A proline in a loop near the C-terminus marked the binding site on this target, a MarR family transcriptional regulator from Bacillota. The binder was a nanobody, numbered sequentially here, as is the target.

Target sequence: MNELDLYRSLSRNNNLSKSEMNVVIYCYNEKHTSKEIASYLGWKSPNIARLLIAMFNKGLLTRQQLEDKKTYIYTTDNSSPLLELE

Starting nanobody: QVQLQESGGGLVQAGGSLRLSCAASGIIISGNVLAWYRQTPGKQRERIAIIDTDGNTMYVDSVKGRFTISRDDAKNTMYLQMNSLIPEDTAVYYCNLYLISEEGNEHFWGRGTQVTVSS

Backbone model:
């Protein structure tokens, strides 16, 4: 499945903000750090951490802590009922 | 041991209503995503209604306006109110809990309840 198909599915989900949709698309089948996601959105560091933690807590993203025990990588949660493609 | 138990299914005339319940044990529903799915023989299970951790709801077009999902976190139970039923709604209905955790997210399923809508 490509990004266009994902975007079409997400446009029917009116409970996602524009920033949330962009993160879901950017992290679809990819793993990205908070810094990479912030750069993609054009955001500063403290605001991105709050967004990503909120998205993880509501089931839009999964995350994994790296060996440095400071860095998380995020990916779109393909198993989430909130993101199930029609 | 996690268990989801559906109730409220059965036979109903077209135009009628049913209310399905899903009681959870061994897991709390608060903080997790809940959904109703349905399946007819020979077809893939279809997600028809979702309620997220904030209480926001989403529905597939075929049930929008007729079905209402709700949650009662204090009773550890979710519901599906089904109005204006049509024969095409005939299916086995499954409740689903999507556990959100640091260890990974996981679906838990009920055993299903049959809903049959006669014309």

All structures and binding changes were predicted by computer, not measured in the lab. Each mutant was compared with the parent, the best design up to that point.

## Mutant 1

The binder received Met58His in CDR2, and Ile100Asn and Glu102Val in CDR3. Met58 had touched target Asn13 and Leu82, Ile100 had lain against target Asn57, Lys58 and Gly59, and Glu102 had contacted target Phe56 and formed a salt bridge with Arg63. The predicted effect was strongly negative, and no reliable pose emerged. Lost hydrophobic packing and charge pairing were both plausible causes.

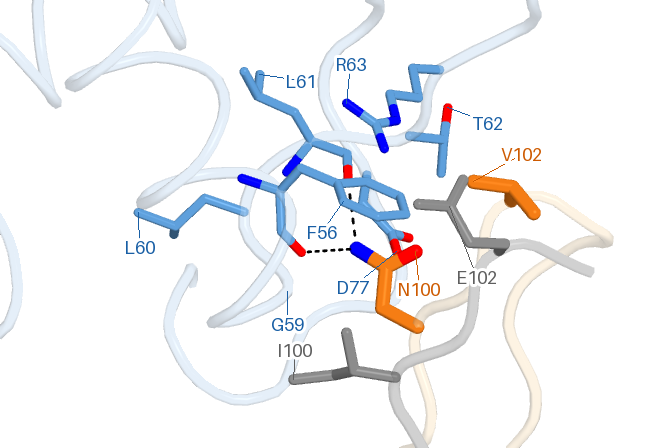
Ile100Asn and Glu102Val near target Phe56, Gly59 and Arg63, with old side chains gray, new ones orange and target residues blue. The close-ups each come from a single predicted structure, whose polar contacts are dashed; only those that persist from model to model count as bonds in the text.

## Mutant 2

Asp52Asn changed a CDR2 residue resting on target Leu82. It came with Tyr98Ile and Asn105Asp, replacing CDR3 residues that both hydrogen-bonded to target Asp77; Tyr98 also covered Ser79, Ser80 and Pro81. The mutant badly underperformed in silico and could not be placed confidently. Isoleucine cannot replace the tyrosine's hydrogen bond, and Asp105 may have repelled target Asp77.

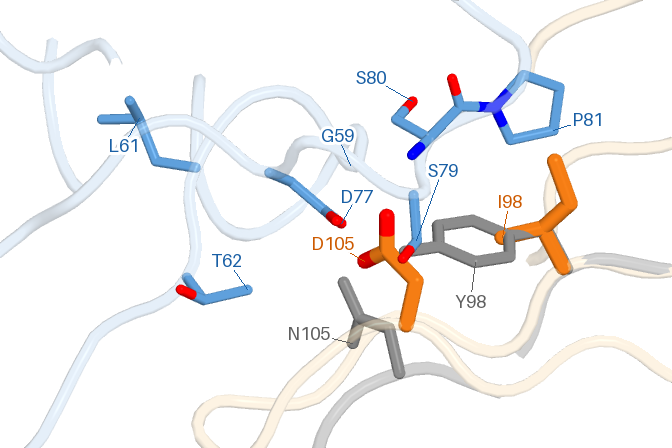
Tyr98Ile and Asn105Asp, overlaid on the parent's pose, near target Asp77 and Pro81.

## Mutant 3

Asp52Glu, Thr53Leu and Met58Asp all fell in CDR2. Asp52 and Met58 had shared target Leu82, while Thr53 only grazed target Asn57 and Lys58. The predicted effect was sharply negative. With no dependable pose, the three edits could not be disentangled.

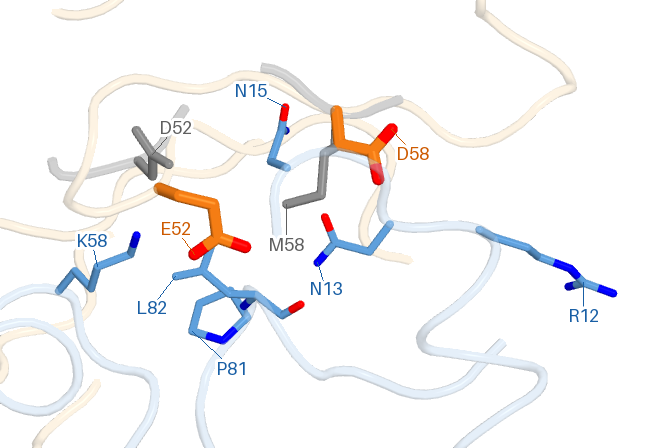
Met58Asp and Asp52Glu, overlaid on the parent's pose, near target Asn13, Asn15 and Leu82.

## Mutant 4

Thr57Ile altered a residue whose backbone bonded to target Asn15, Asn96Tyr enlarged one at the fringe of target Pro81, and Tyr98Gly removed the ring spanning target Asp77 to Pro81. The mutant underperformed by a wide margin in silico, leaving its placement uncertain. Losing the ring probably left a gap, though the other edits may have contributed.

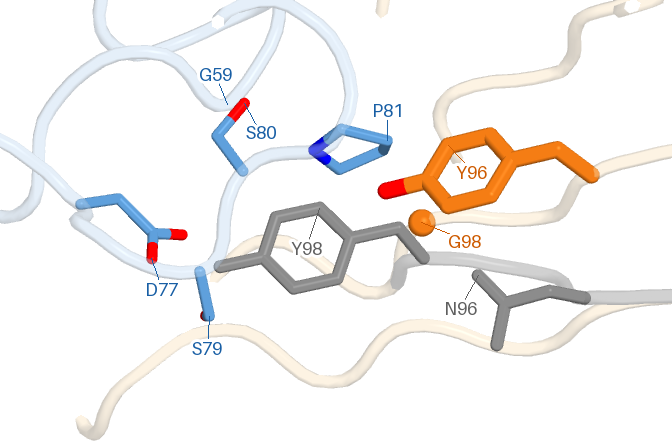
Tyr98Gly and Asn96Tyr near target Asp77, Ser80 and Pro81.

## Mutant 5

Glu102Trp replaced the partner of target Arg63. His107Gln replaced a CDR3 ring that leaned on target Pro81 and bonded to the Ser79 backbone. The predicted effect was heavily negative, with no trustworthy complex. Tryptophan's bulk may have been a poor exchange for a salt bridge, and glutamine offered the proline no flat face.

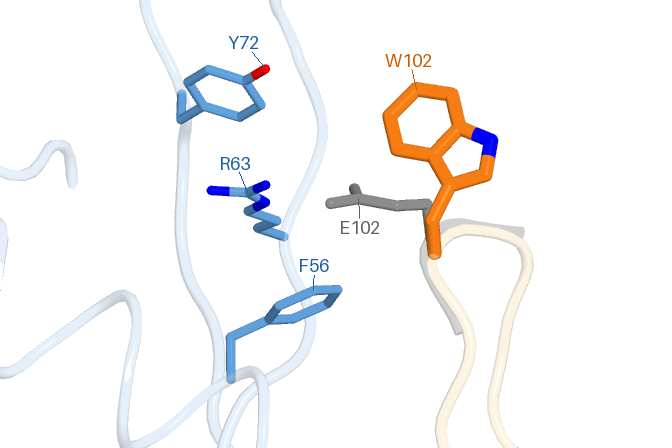
Glu102Trp near target Phe56, Arg63 and Tyr72.

## Mutant 6

Met58Asp alone replaced the methionine touching target Asn13 and Leu82. This mutant outperformed in silico and became the parent. Asp58 hydrogen-bonded to both the backbone and side chain of target Asn14. Binder Asp52 and the backbone of binder Asn56 gained bonds to target Asn15, while binder Thr57 lost its own. A short hydrogen-bond acceptor apparently suited this asparagine-rich loop. Mutant 3's setback therefore probably involved its other edits.

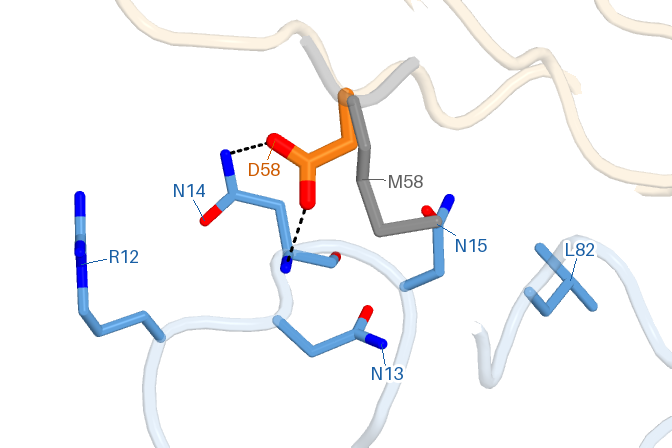
Met58Asp near target Asn13, Asn14, Asn15 and Leu82.

## Mutant 7

Ile100Tyr put an aromatic ring where isoleucine had met target Asn57, Lys58 and Gly59. This single edit had a large negative predicted effect and gave no convincing pose. The spot seemed to favor a compact hydrophobic side chain, a reading also consistent with the asparagine in mutant 1.

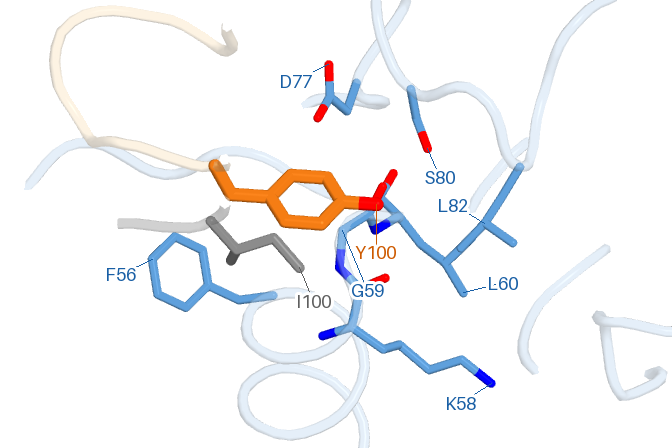
Ile100Tyr, overlaid on the parent's pose, near target Phe56, Lys58 and Gly59.

## Mutant 8

In CDR2, Ile50Val shortened a side chain on target Pro81 and Leu82, and Asn56Lys changed a residue whose backbone bonded to target Asn15. The predicted effect was positive, and both edits were carried forward.

Val50 kept both contacts, and binder Ala35 and Arg47 gained packing against the proline. Lys56 retained the backbone bond, lay along target Asn14 and bonded to its backbone. Binder Thr57 also bonded to Asn14, although Asp58 lost its bond to that side chain and binder Tyr37 lost packing on target Glu84. A closer fit around the proline or the lysine's reach could have explained the gain.

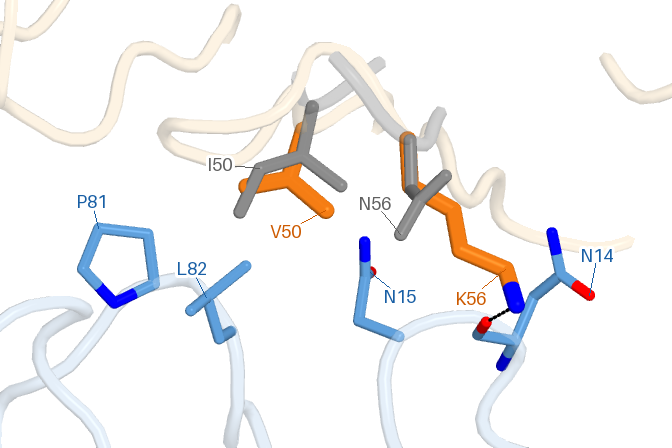
Ile50Val and Asn56Lys near target Asn14, Asn15, Pro81 and Leu82.

## Mutant 9

Asp52Leu replaced a residue that now both bonded to target Asn15 and touched Leu82. In silico, the mutant underperformed severely. Leu52 still touched Leu82 but could not form the bond. Binder Val33 lost contact with Leu82, as did binder Ala35 and Arg47 their packing on Pro81. The aspartate's particular shape and polarity probably helped seat its neighbors.

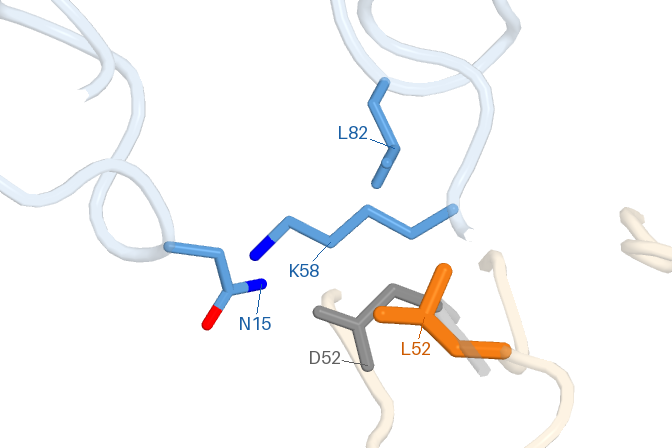
Asp52Leu near target Asn15, Lys58 and Leu82.

## Mutant 10

Gly31Leu added a side chain in CDR1, where glycine had just brushed target Asn57. The predicted effect was negative. Leu31 found no lasting partner on the target, and the contacts did not explain the decline.

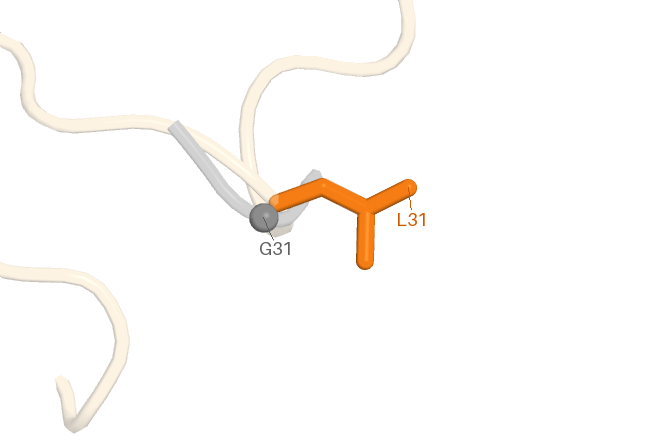
Gly31Leu, with no target residue close enough to be drawn.

## Mutant 11

Asp58Tyr removed a bond to the target's Asn14 backbone, and His107Pro replaced the histidine at target Ser79 and Pro81. The mutant underperformed markedly in silico. Tyr58 lay against target Asn15 and Leu82 instead, while Pro107 made no steady contact. Binder Arg47 gained bonds to the target backbone, but binder Val33 and Asp52 left Leu82. The interface appeared to have shifted after losing two polar anchors.

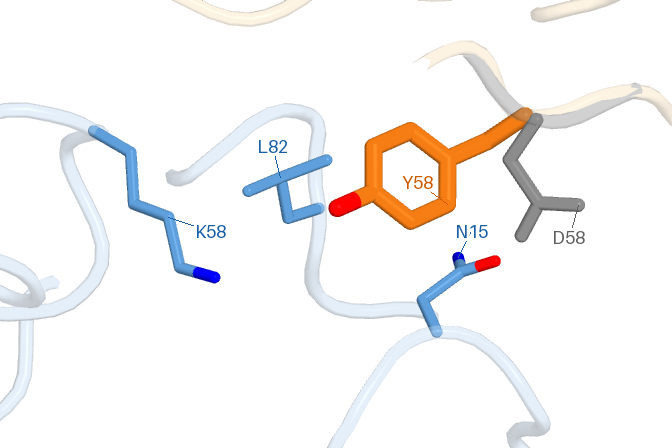
Asp58Tyr near target Asn15, Lys58 and Leu82, with the parent overlaid on the new pose.

## Mutant 12

Asp58Ser, Asn96Leu and Tyr98His changed, respectively, a partner of target Asn14, a marginal neighbor of Pro81 and the ring bonded to Asp77. The predicted effect was strongly negative. His98 preserved the bond and most of the packing, and Leu96 reached the proline. Ser58, however, only skimmed target Asn13 and Asn15. Binder Lys56 lost its hold on Asn14 and Asn15 and approached target Lys58, a like charge. Disruption along CDR2 was thus a plausible cause.

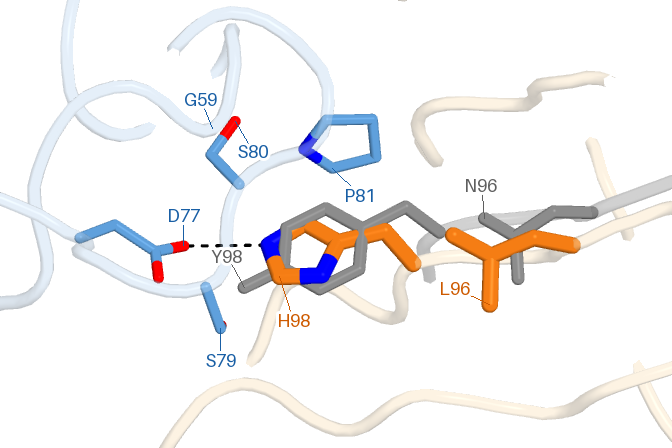
Tyr98His and Asn96Leu near target Asp77, Ser80 and Pro81.

## Mutant 13

Gly31Ala, at the edge of target Asn57, accompanied Asp52Tyr, between target Asn15 and Leu82. The mutant underperformed greatly in silico and lacked a reliable pose. Tyrosine may have been too large for the aspartate's place, though the alanine's share was unknown.

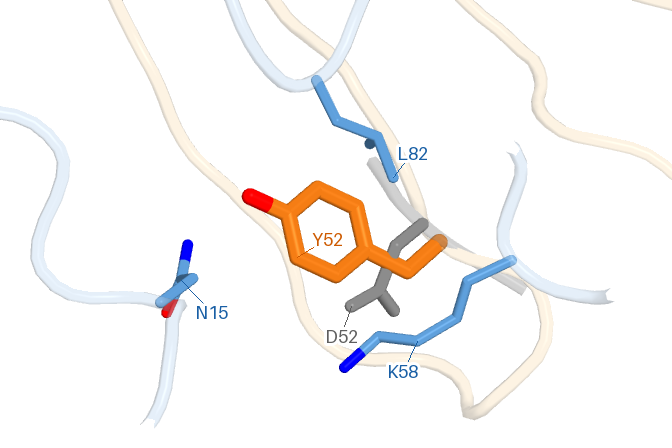
Asp52Tyr near target Asn15, Lys58 and Leu82.

## Mutant 14

Lys56Thr and Thr57Ser altered residues bonded to the target's asparagine loop, and Ile100Gln changed the contact with target Asn57, Lys58 and Gly59. A large negative effect was predicted, with the pose unresolved. Polar glutamine may have packed poorly, and threonine lacked the lysine's reach.

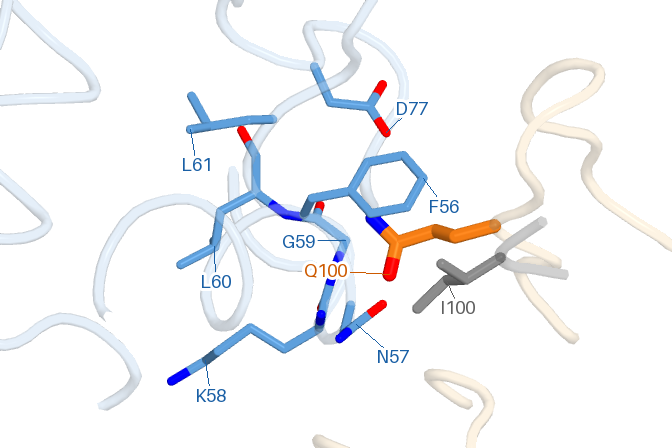
Ile100Gln, overlaid on the parent's pose, near target Asn57, Lys58 and Gly59.

## Mutant 15

Lys56Thr and Asp58Tyr replaced two partners of target Asn14, while Tyr98Ser removed the ring over target Asp77 to Pro81. The mutant badly underperformed in silico and yielded no credible placement. Two separate patches had probably been weakened at once.

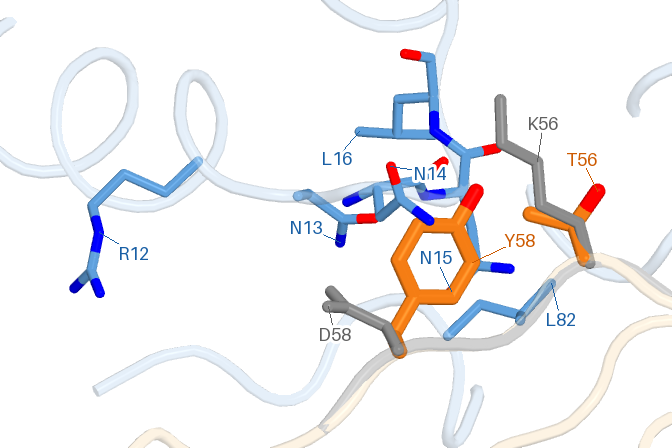
Asp58Tyr and Lys56Thr, overlaid on the parent's pose, near target Asn14, Asn15 and Leu82.

## Mutant 16

Ser30Arg in CDR1 and Leu99Arg in CDR3 changed residues with no stable target contact. Thr57Ala trimmed one whose backbone bonded to target Asn14. The mutant outperformed the parent in silico, and all three edits were kept. Ala57 retained the bond, which required no side chain, and neither arginine engaged the target steadily. These contacts left the gain unexplained.

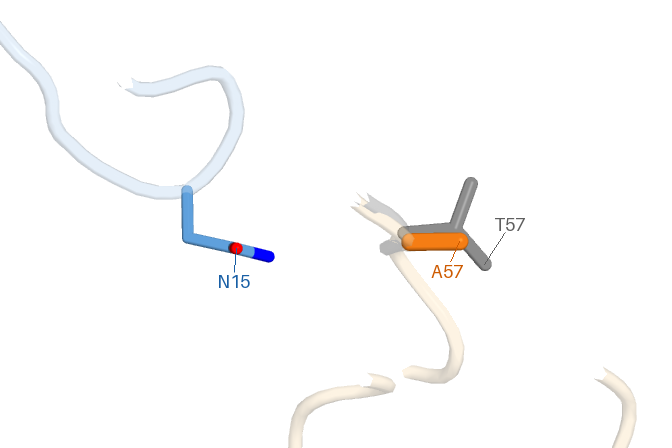
Thr57Ala near target Asn15.

## What the target favored

Mutant 16 was the best design overall, far outperforming the starting nanobody in silico with a confidently predicted interface. It carried Ser30Arg, Ile50Val, Asn56Lys, Thr57Ala, Met58Asp and Leu99Arg.

Final nanobody: QVQLQESGGGLVQAGGSLRLSCAASGIIIRGNVLAWYRQTPGKQRERIAVIDTDGKADYVDSVKGRFTISRDDAKNTMYLQMNSLIPEDTAVYYCNLYRISEEGNEHFWGRGTQVTVSS

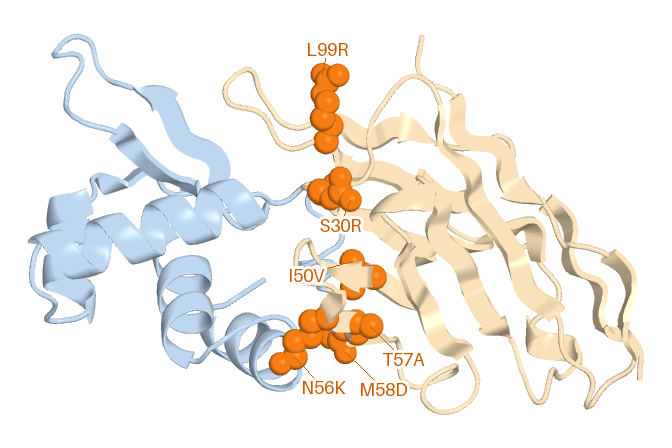
The final complex, with the target pale blue, the binder pale orange and side chains that differ from the start as orange spheres.

The predictions favored small hydrophobic side chains around target Pro81 and Leu82, supplied by binder Val33, Ala35 and Val50, with the rings of Tyr98 and His107 also on the proline. At target Asn14 and Asn15 they favored hydrogen bonding, from aspartates at binder positions 52 and 58 and the backbone at 56 and 57. Binder position 100 suited a compact hydrophobic residue.

The best design also kept polar partners around this core. Binder Tyr98 and Asn105 bonded to target Asp77, binder Tyr37 bonded to target Glu84, and binder Glu102 and Asp61 formed salt bridges with target Arg63 and Arg12, respectively. None of these was tested by a single edit.

The clearest changes to avoid, according to the predictions, were leucine at binder position 52, tyrosine at 100 and, less severely, leucine at 31. Replacing binder Tyr98, Glu102 or His107 also looked risky, although that evidence came only from combined edits.